# Substitutions in a helical minibinder against RsfS

A lone tryptophan, its broad indole ring carried on a β-strand, marked the site studied on the ribosomal silencing factor RsfS from Succinivibrionaceae. The binder was a 71-residue miniprotein. All structures and effects on binding described here were computed, and none was tested experimentally.

Target sequence: MNSEKKIQNTQQKLALCVKSLESSKALDIVFIDVKENSSITDFMVICTGTSNRHVCAIADRLSDHLSQYGVKGVSISGQQEGLWVLADAGDVIVHILQQEARDRYQLESLYRVVRAEA

Starting binder sequence: QSLEERQRMYAEVLRAMREFIEKNPRLSPVKKRIMRELLRRLRQVAREVGDEDFDEAGVDELFERLDEMPQ

Predicted starting complex, target first:
Amino acid sequence: MNSEKKIQNTQQKLALCVKSLESSKALDIVFIDVKENSSITDFMVICTGTSNRHVCAIADRLSDHLSQYGVKGVSISGQQEGLWVLADAGDVIVHILQQEARDRYQLESLYRVVRAEA
Amino acid sequence: QSLEERQRMYAEVLRAMREFIEKNPRLSPVKKRIMRELLRRLRQVAREVGDEDFDEAGVDELFERLDEMPQ
């Protein structure tokens, strides 16, 4: 039982992000370990929303969920358009995209380039 | 998808990326590299479809901002 509702490491934060995304009915949730160094793990999470309103709702619920566990200062960008929203939670970055943007930009293939350089 | 719809999508994506970079005055090296690759991909896609109105100067400005950003 989490008596204080606080996270203590990156893996817990990642789990909170994924749980919020699943609860919000985000589609095709993928997470990728993008760390460059062995001491600190960074993750990129990618998921799909079905409309601009759904993408924005996913982002709002994610921010609220993380705040409940003491993760403050989450920076959210792109909500006015709702095509591609980025939520920066520090060592976890969440990309919430509509399908057409996800297909067009294929972030997972960019990840392979980034990961290979690490 | 019409050219106009694609142009609007590229402009919207660029605005979202600009907002992200502006809201984060410091980015880790990994985050900077991710942003650079996203900017390169956005520009590549716009060029492949022949979007002559794509904001190349805006992309260049964001690359410069990432270069100037502290670690």
């Amino acid at each position: 039982m989490n008596s204080e509702k606080k996270i203590q490491n990156t893996q817990q934060k990642l789990a909170l992000c994924v749980k919020s995304l699943e609860s919000s009915k985000a589609l095709d949730i993928v997470f990728i370990d993008v760390k460059e160094n062995s001491s600190i793990t960074d993750f990129m999470v990618i998921c799909t929303g079905t409309s601009n309103r759904h993408v924005c709702a996913i982002a709002d619920r994610l921010s609220d969920h993380l705040s409940q566990y003491g993760v403050k200062g989450v920076s959210i960008s792109g909500q006015q358009e709702g095509l591609w929203v980025l939520a920066d939670a520090g060592d976890v970055i969440v990309h919430i995209l509509q399908q057409e943007a996800r297909d067009r930009y294929q972030l997972e293939s960019l990840y392979r380039v980034v990961r290979a350089e690490a | 998808q019409s050219l106009e719809e694609r142009q609007r999508m590229y402009a919207e994506v660029l605005r979202a990326m600009r907002e992200f970079i502006e809201k984060n005055p410091r980015l880790s090296p990994v985050k900077k590299r991710i942003m650079r690759e996203l900017l390169r991909r956005l520009r590549q896609v716009a060029r492949e479809v022949g979007d002559e109105d794509f904001d190349e100067a805006g992309v260049d400005e964001l690359f410069e901002r990432l270069d100037e950003m502290p670690q």

Each mutant was built from, and compared with, the best design so far, called the reference. The first reference was the starting binder, which could not be placed on the target with confidence.

## 1. E37P and R41G

With E37P and R41G, the binder was predicted to end up binding worse. Both substitutions lay in its second helix, and neither design had a dependable pose from which to read contacts. Proline lacks the amide hydrogen that a helix uses for hydrogen bonding, and glycine makes the backbone more flexible, so either could have weakened the helix.

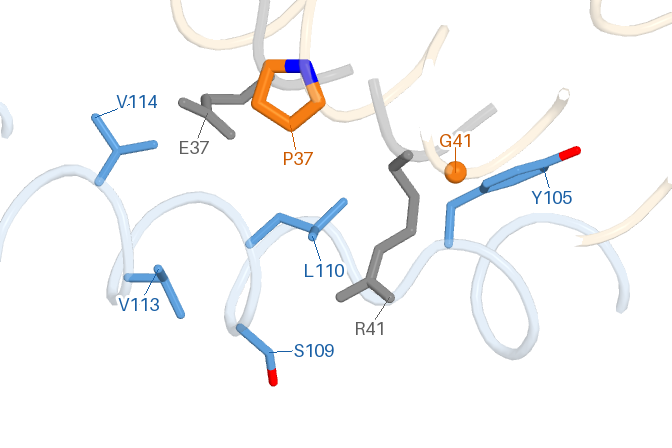
E37P and R41G beside target Tyr105, Ser109 and Leu110, with old side chains in gray, new ones in orange and target residues in blue. Each close-up shows one of several predicted models, with close polar atoms joined by dashes; the description keeps to bonds found in a majority of the models.

## 2. M35R and E37M

In silico, the affinity of the M35R and E37M mutant declined relative to the reference. The second helix traded a hydrophobic side chain for a charged one at position 35 and did the reverse at 37. This may have disturbed its pattern of oily and polar faces, but the pose remained too uncertain to tell.

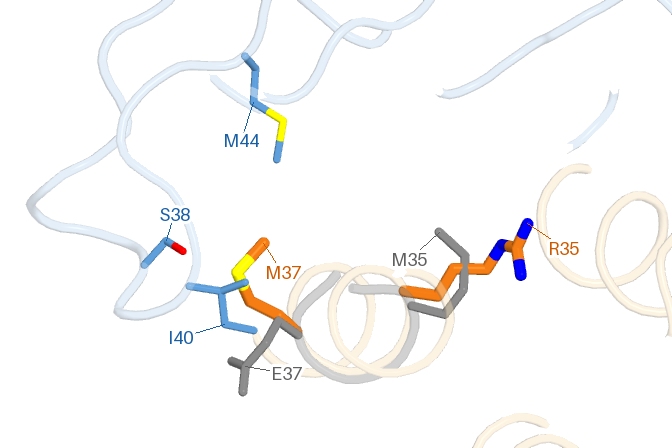
M35R and E37M near target Ser38, Ile40 and Met44, with the old binder laid onto the new pose.

## 3. R41W

Following R41W, the target was expected to be bound about as well as by the reference. A large aromatic ring replaced a flexible, positive side chain on the second helix. The binder still had no reliable placement, so contacts offered no explanation, and the starting design was kept.

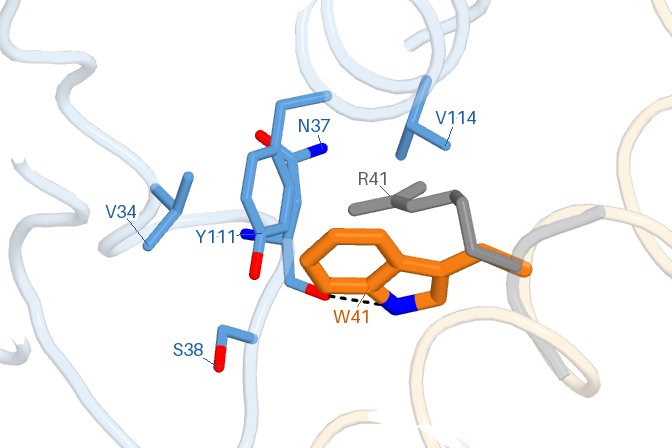
R41W near target Val34, Tyr111 and Val114, with the old binder superimposed on the new pose.

## 4. E12I and V49D

Engineered into the reference, E12I and V49D greatly tightened predicted binding, and the binder now took a well-defined pose. Ile12, on the first helix, packed against target Glu81 and Leu83. Asp49, on the second, formed a salt bridge with target Arg104.

Both changes made chemical sense. In this pose, the former Glu12 would have brought a negative charge near target Glu81, whereas isoleucine offered a nonpolar surface suited to Leu83. The former Val49 had no charge to pair with an arginine. Because the substitutions arrived together, neither could be credited alone. Both were carried forward in the new reference.

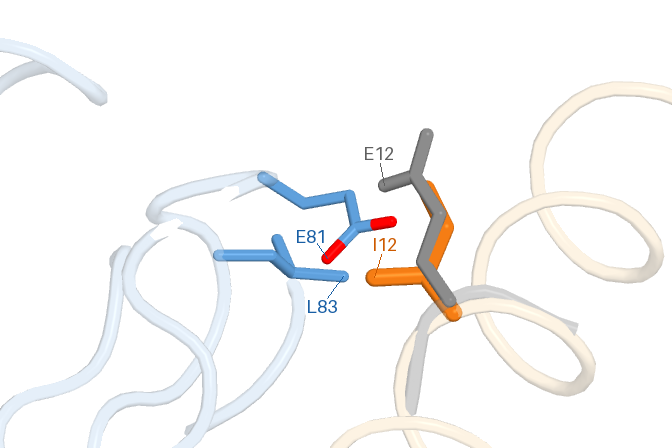
E12I with target Glu81 and Leu83.

## 5. R41T

As for R41T, the modelled binder ended up binding far worse. In the reference, Arg41 reached from the second helix to lie against target Tyr105 and hydrogen-bond to its backbone. With threonine, the complex no longer had a trustworthy pose. This short side chain, branched at its β-carbon, may have been unable to supply that hydrogen bond or to sit comfortably in the helix.

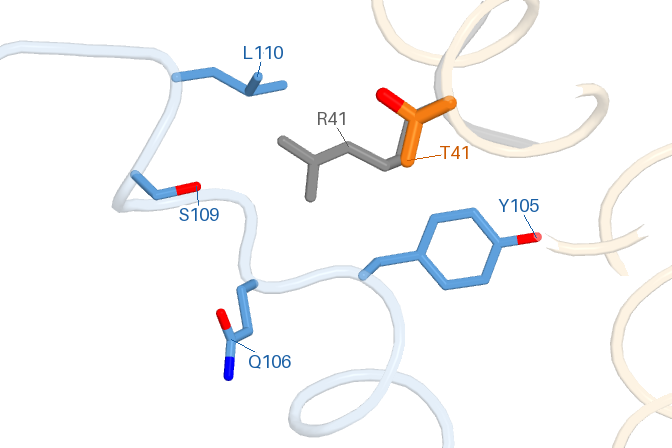
R41T laid onto the earlier design's pose, with target Tyr105, Gln106, Ser109 and Leu110.

## 6. K31N and E37H

The computed affinity of the K31N and E37H mutant fell far below that of the reference. Lys31, on the second helix, had formed a salt bridge with target Asp88, hydrogen-bonded to the backbone of Gly90 and rested against Gly90 and Ile93. Further along that helix, Glu37 had packed against target Tyr111 and hydrogen-bonded to it.

The mutant could not be placed reliably. Asparagine lacks lysine's reach and charge, and histidine is a poor mimic of glutamate, so either substitution or both could have caused the loss.

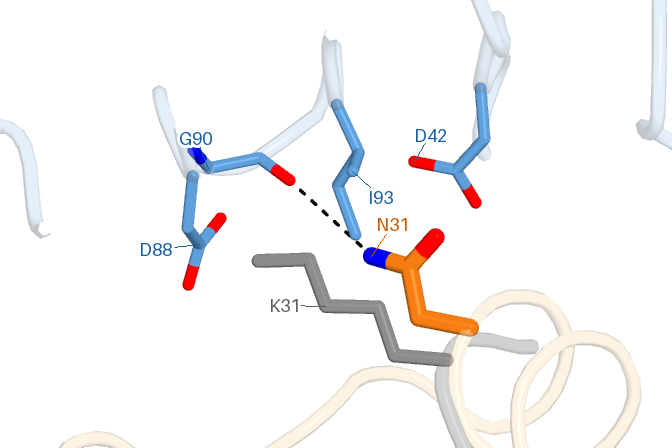
K31N with target Asp42, Asp88, Gly90 and Ile93.

## 7. V45Q

After V45Q, the target was predicted to be bound less well than by the reference. Val45, on the second helix, had packed against target Arg104 and hydrogen-bonded to it through the binder's backbone. The mutant adopted a different pose, in which Gln45 contacted target Leu110 and Val113 and hydrogen-bonded to the Leu110 backbone. A compact, nonpolar side chain probably suited the original arrangement better, and the new contacts did not appear to make up for leaving it.

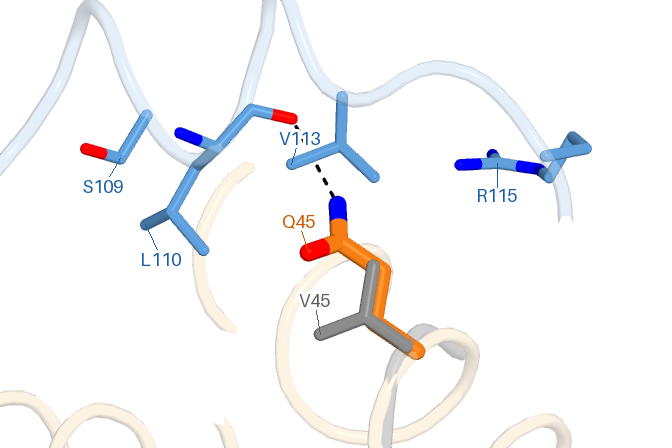
V45Q near target Ser109, Leu110 and Val113, with the old binder laid onto the new pose.

## 8. E22R

Introduced into the reference, E22R sharply loosened modelled binding. Neither glutamate nor arginine at this first-helix position made a persistent contact with the target, so the contacts did not explain the result. Reversing the charge might have upset electrostatic interactions within the binder, although this remained conjecture.

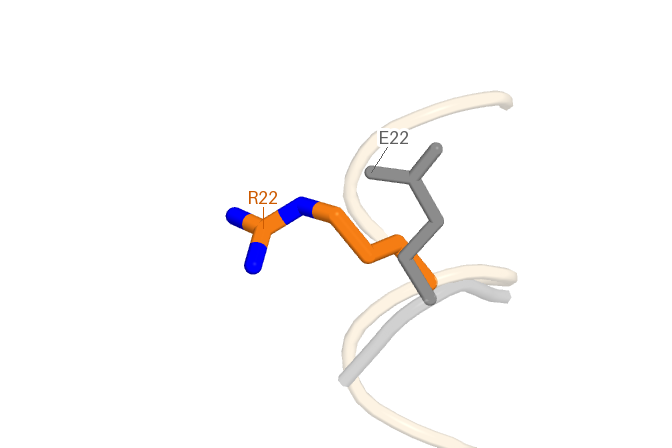
E22R, with no target residue close enough to be drawn.

## 9. R33Q

With R33Q, the binder came out binding worse in the prediction. Arg33, on the second helix, had no consistent target partner in this reference, and Gln33 only grazed target Val114. On the other helix, binder Met9 lost its packing against target Glu100. The cost may therefore have been indirect, arising from a small change in how the binder sat.

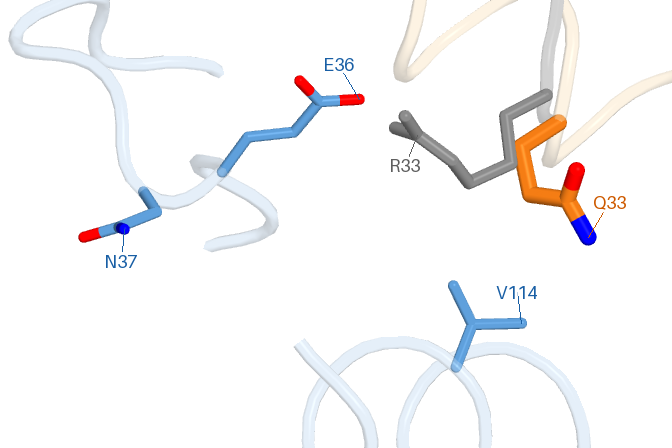
R33Q with target Glu36, Asn37 and Val114.

## 10. E48V

In silico, the E48V mutant's affinity dropped steeply relative to the reference. Glu48, on the second helix, had formed a salt bridge with target Arg104, as had its neighbor Asp49. Val48 made no lasting target contact, and the binder moved to a different pose. The acidic side chain had plausibly helped to hold this end of the helix beside the arginine.

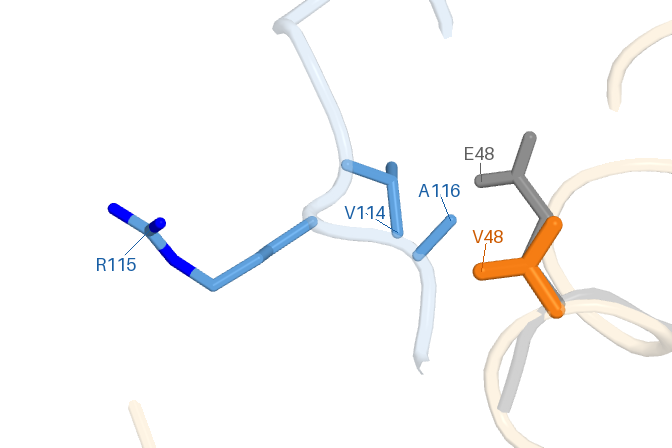
E48V near target Val114, Arg115 and Ala116, with the old binder superimposed on the new pose.

## 11. M17F

Following M17F, the target was expected to be bound better than by the reference. Met17, on the first helix, had rested against the target's tryptophan, Trp84. Phe17 kept that contact and also reached Leu86 on the same strand. Its flat, rigid ring probably covered this hydrophobic patch more fully than flexible methionine had.

New packing also appeared elsewhere, with binder Gln1, Arg6 and Lys31 meeting target Glu100, Arg104 and Asp88, respectively. The mutant became the reference, carrying M17F alongside E12I and V49D.

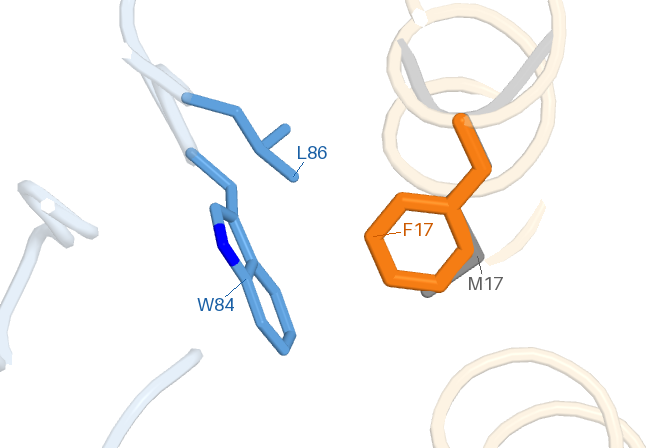
M17F with target Trp84 and Leu86.

## 12. F17S and L38P

Built into the new reference, F17S and L38P severely loosened predicted binding. Phe17 had covered target Trp84 and Leu86 from the first helix, while Leu38 had met target Trp84 and Leu107 from the second. No convincing pose survived their replacement. Small, polar serine would have removed hydrophobic surface, and proline could have distorted the second helix, but their separate costs could not be judged.

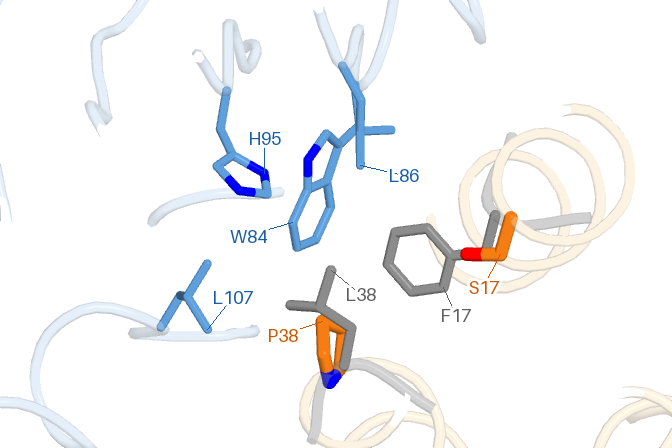
F17S and L38P laid onto the earlier design's pose, with target Trp84, Leu86, His95 and Leu107.

## 13. Y10A

As for Y10A, the binder was predicted to end up binding better. Tyr10, on the first helix, had packed against target Arg104 and hydrogen-bonded to it, whereas Ala10 merely brushed target Tyr105. Arg104 also lost its hydrogen bond to the backbone of binder Val45 and its salt bridge with binder Glu48.

In exchange, binder Met9 gained packing against target Tyr105, and binder Arg41 gained a hydrogen bond to the backbone of target Gln106. Removing the bulky ring may have let the helices settle more favorably around Tyr105. The Glu48 salt bridge was evidently dispensable here, so its loss may not have been the whole explanation for E48V. Y10A was carried forward in the reference.

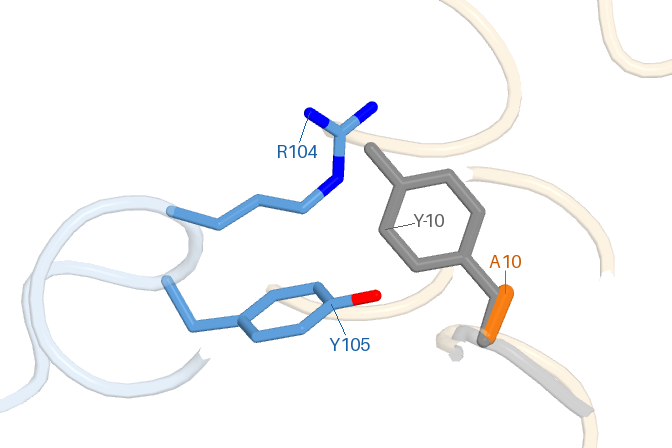
Y10A with target Arg104 and Tyr105.

## 14. F17W and L38I

The computed affinity of the F17W and L38I mutant declined relative to the reference. On the first helix, Trp17 retained phenylalanine's contacts with target Trp84 and Leu86 and added His95. On the second, Ile38 still touched target Leu107 but lost the contact that leucine had made with Trp84. The larger ring may have crowded the patch, or isoleucine's different branching may have left a gap; the paired change could not distinguish these possibilities.

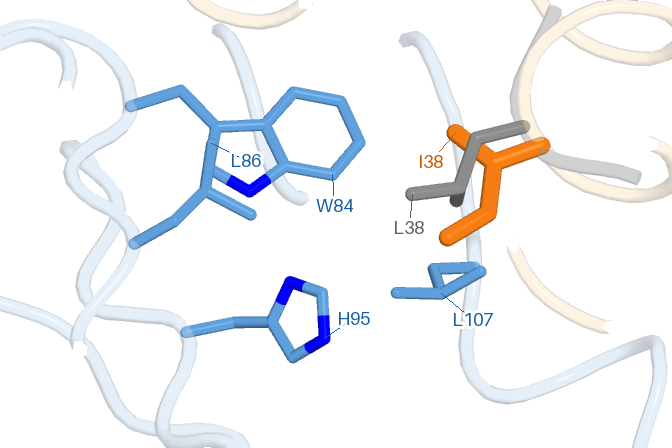
L38I with target Trp84, Leu86, His95 and Leu107.

## 15. R41N

After R41N, the target was predicted to be bound about as well as by the reference. Arg41, on the second helix, had hydrogen-bonded to target Ser109 and to the backbones of Tyr105 and Gln106, while packing against Tyr105 and Leu110. Asn41 kept only the Tyr105 backbone bond and the Leu110 contact.

Arginine's length and charge thus seemed unnecessary in this setting. Asparagine's amide may have supplied a bond that threonine could not, although R41T had been tried on an earlier reference. Arg41 was retained.

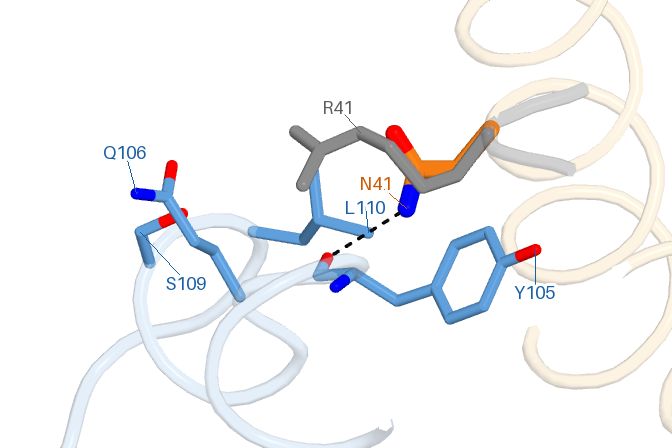
R41N with target Tyr105, Gln106, Ser109 and Leu110.

## 16. V13I

Engineered into the reference, V13I roughly preserved modelled binding. Val13, on the first helix, had lain against target Trp84 and Tyr105. Isoleucine, larger by one carbon, kept both partners and also reached target Leu83. The site appeared to accommodate the extra bulk without rewarding it, and valine stayed.

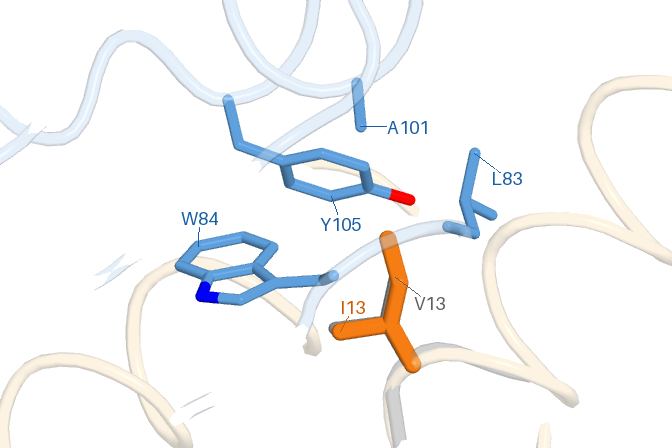
V13I with target Leu83, Trp84, Ala101 and Tyr105.

## The final design and what RsfS asked of a binder

The best design overall was mutant 13, which carried Y10A, E12I, M17F and V49D. It had a confidently modelled interface and was predicted to bind far better than the start.

Final binder sequence: QSLEERQRMAAIVLRAFREFIEKNPRLSPVKKRIMRELLRRLRQVAREDGDEDFDEAGVDELFERLDEMPQ

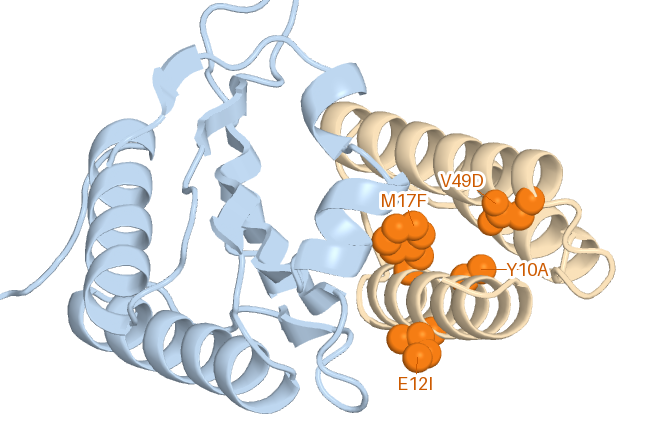
The whole final complex, with the target in pale blue, the binder in pale orange and the side chains that differ from the start as orange spheres.

The predictions favored a hydrophobic center supplied by both helices. Binder Val13, Phe17 and Leu38 gathered around target Trp84, while binder Met9, Val13, Leu42 and Val45 met target Tyr105, and binder Ile12 lay against target Glu81 and Leu83. Phenylalanine was preferred to methionine at position 17 and alanine to tyrosine at 10, while 13 accepted valine or isoleucine.

Around that center, the favored design matched the target's charges: binder Asp49 paired with Arg104, binder Lys31 with Asp88, and binder Arg15 with Glu81. Binder Glu37 hydrogen-bonded to target Tyr111. None of these polar positions was varied alone. Position 41 was served by arginine or asparagine, each able to hydrogen-bond to the backbone of target Tyr105.

The predictions disfavored threonine at 41, glutamine at 33 or 45, valine at 48, arginine at 22, the pairs K31N with E37H and F17W with L38I, and both mutants that put proline in the second helix. Overall, they favored intact helices with closely fitting side chains, and added bulk or an extra contact did not by itself bring stronger predicted binding.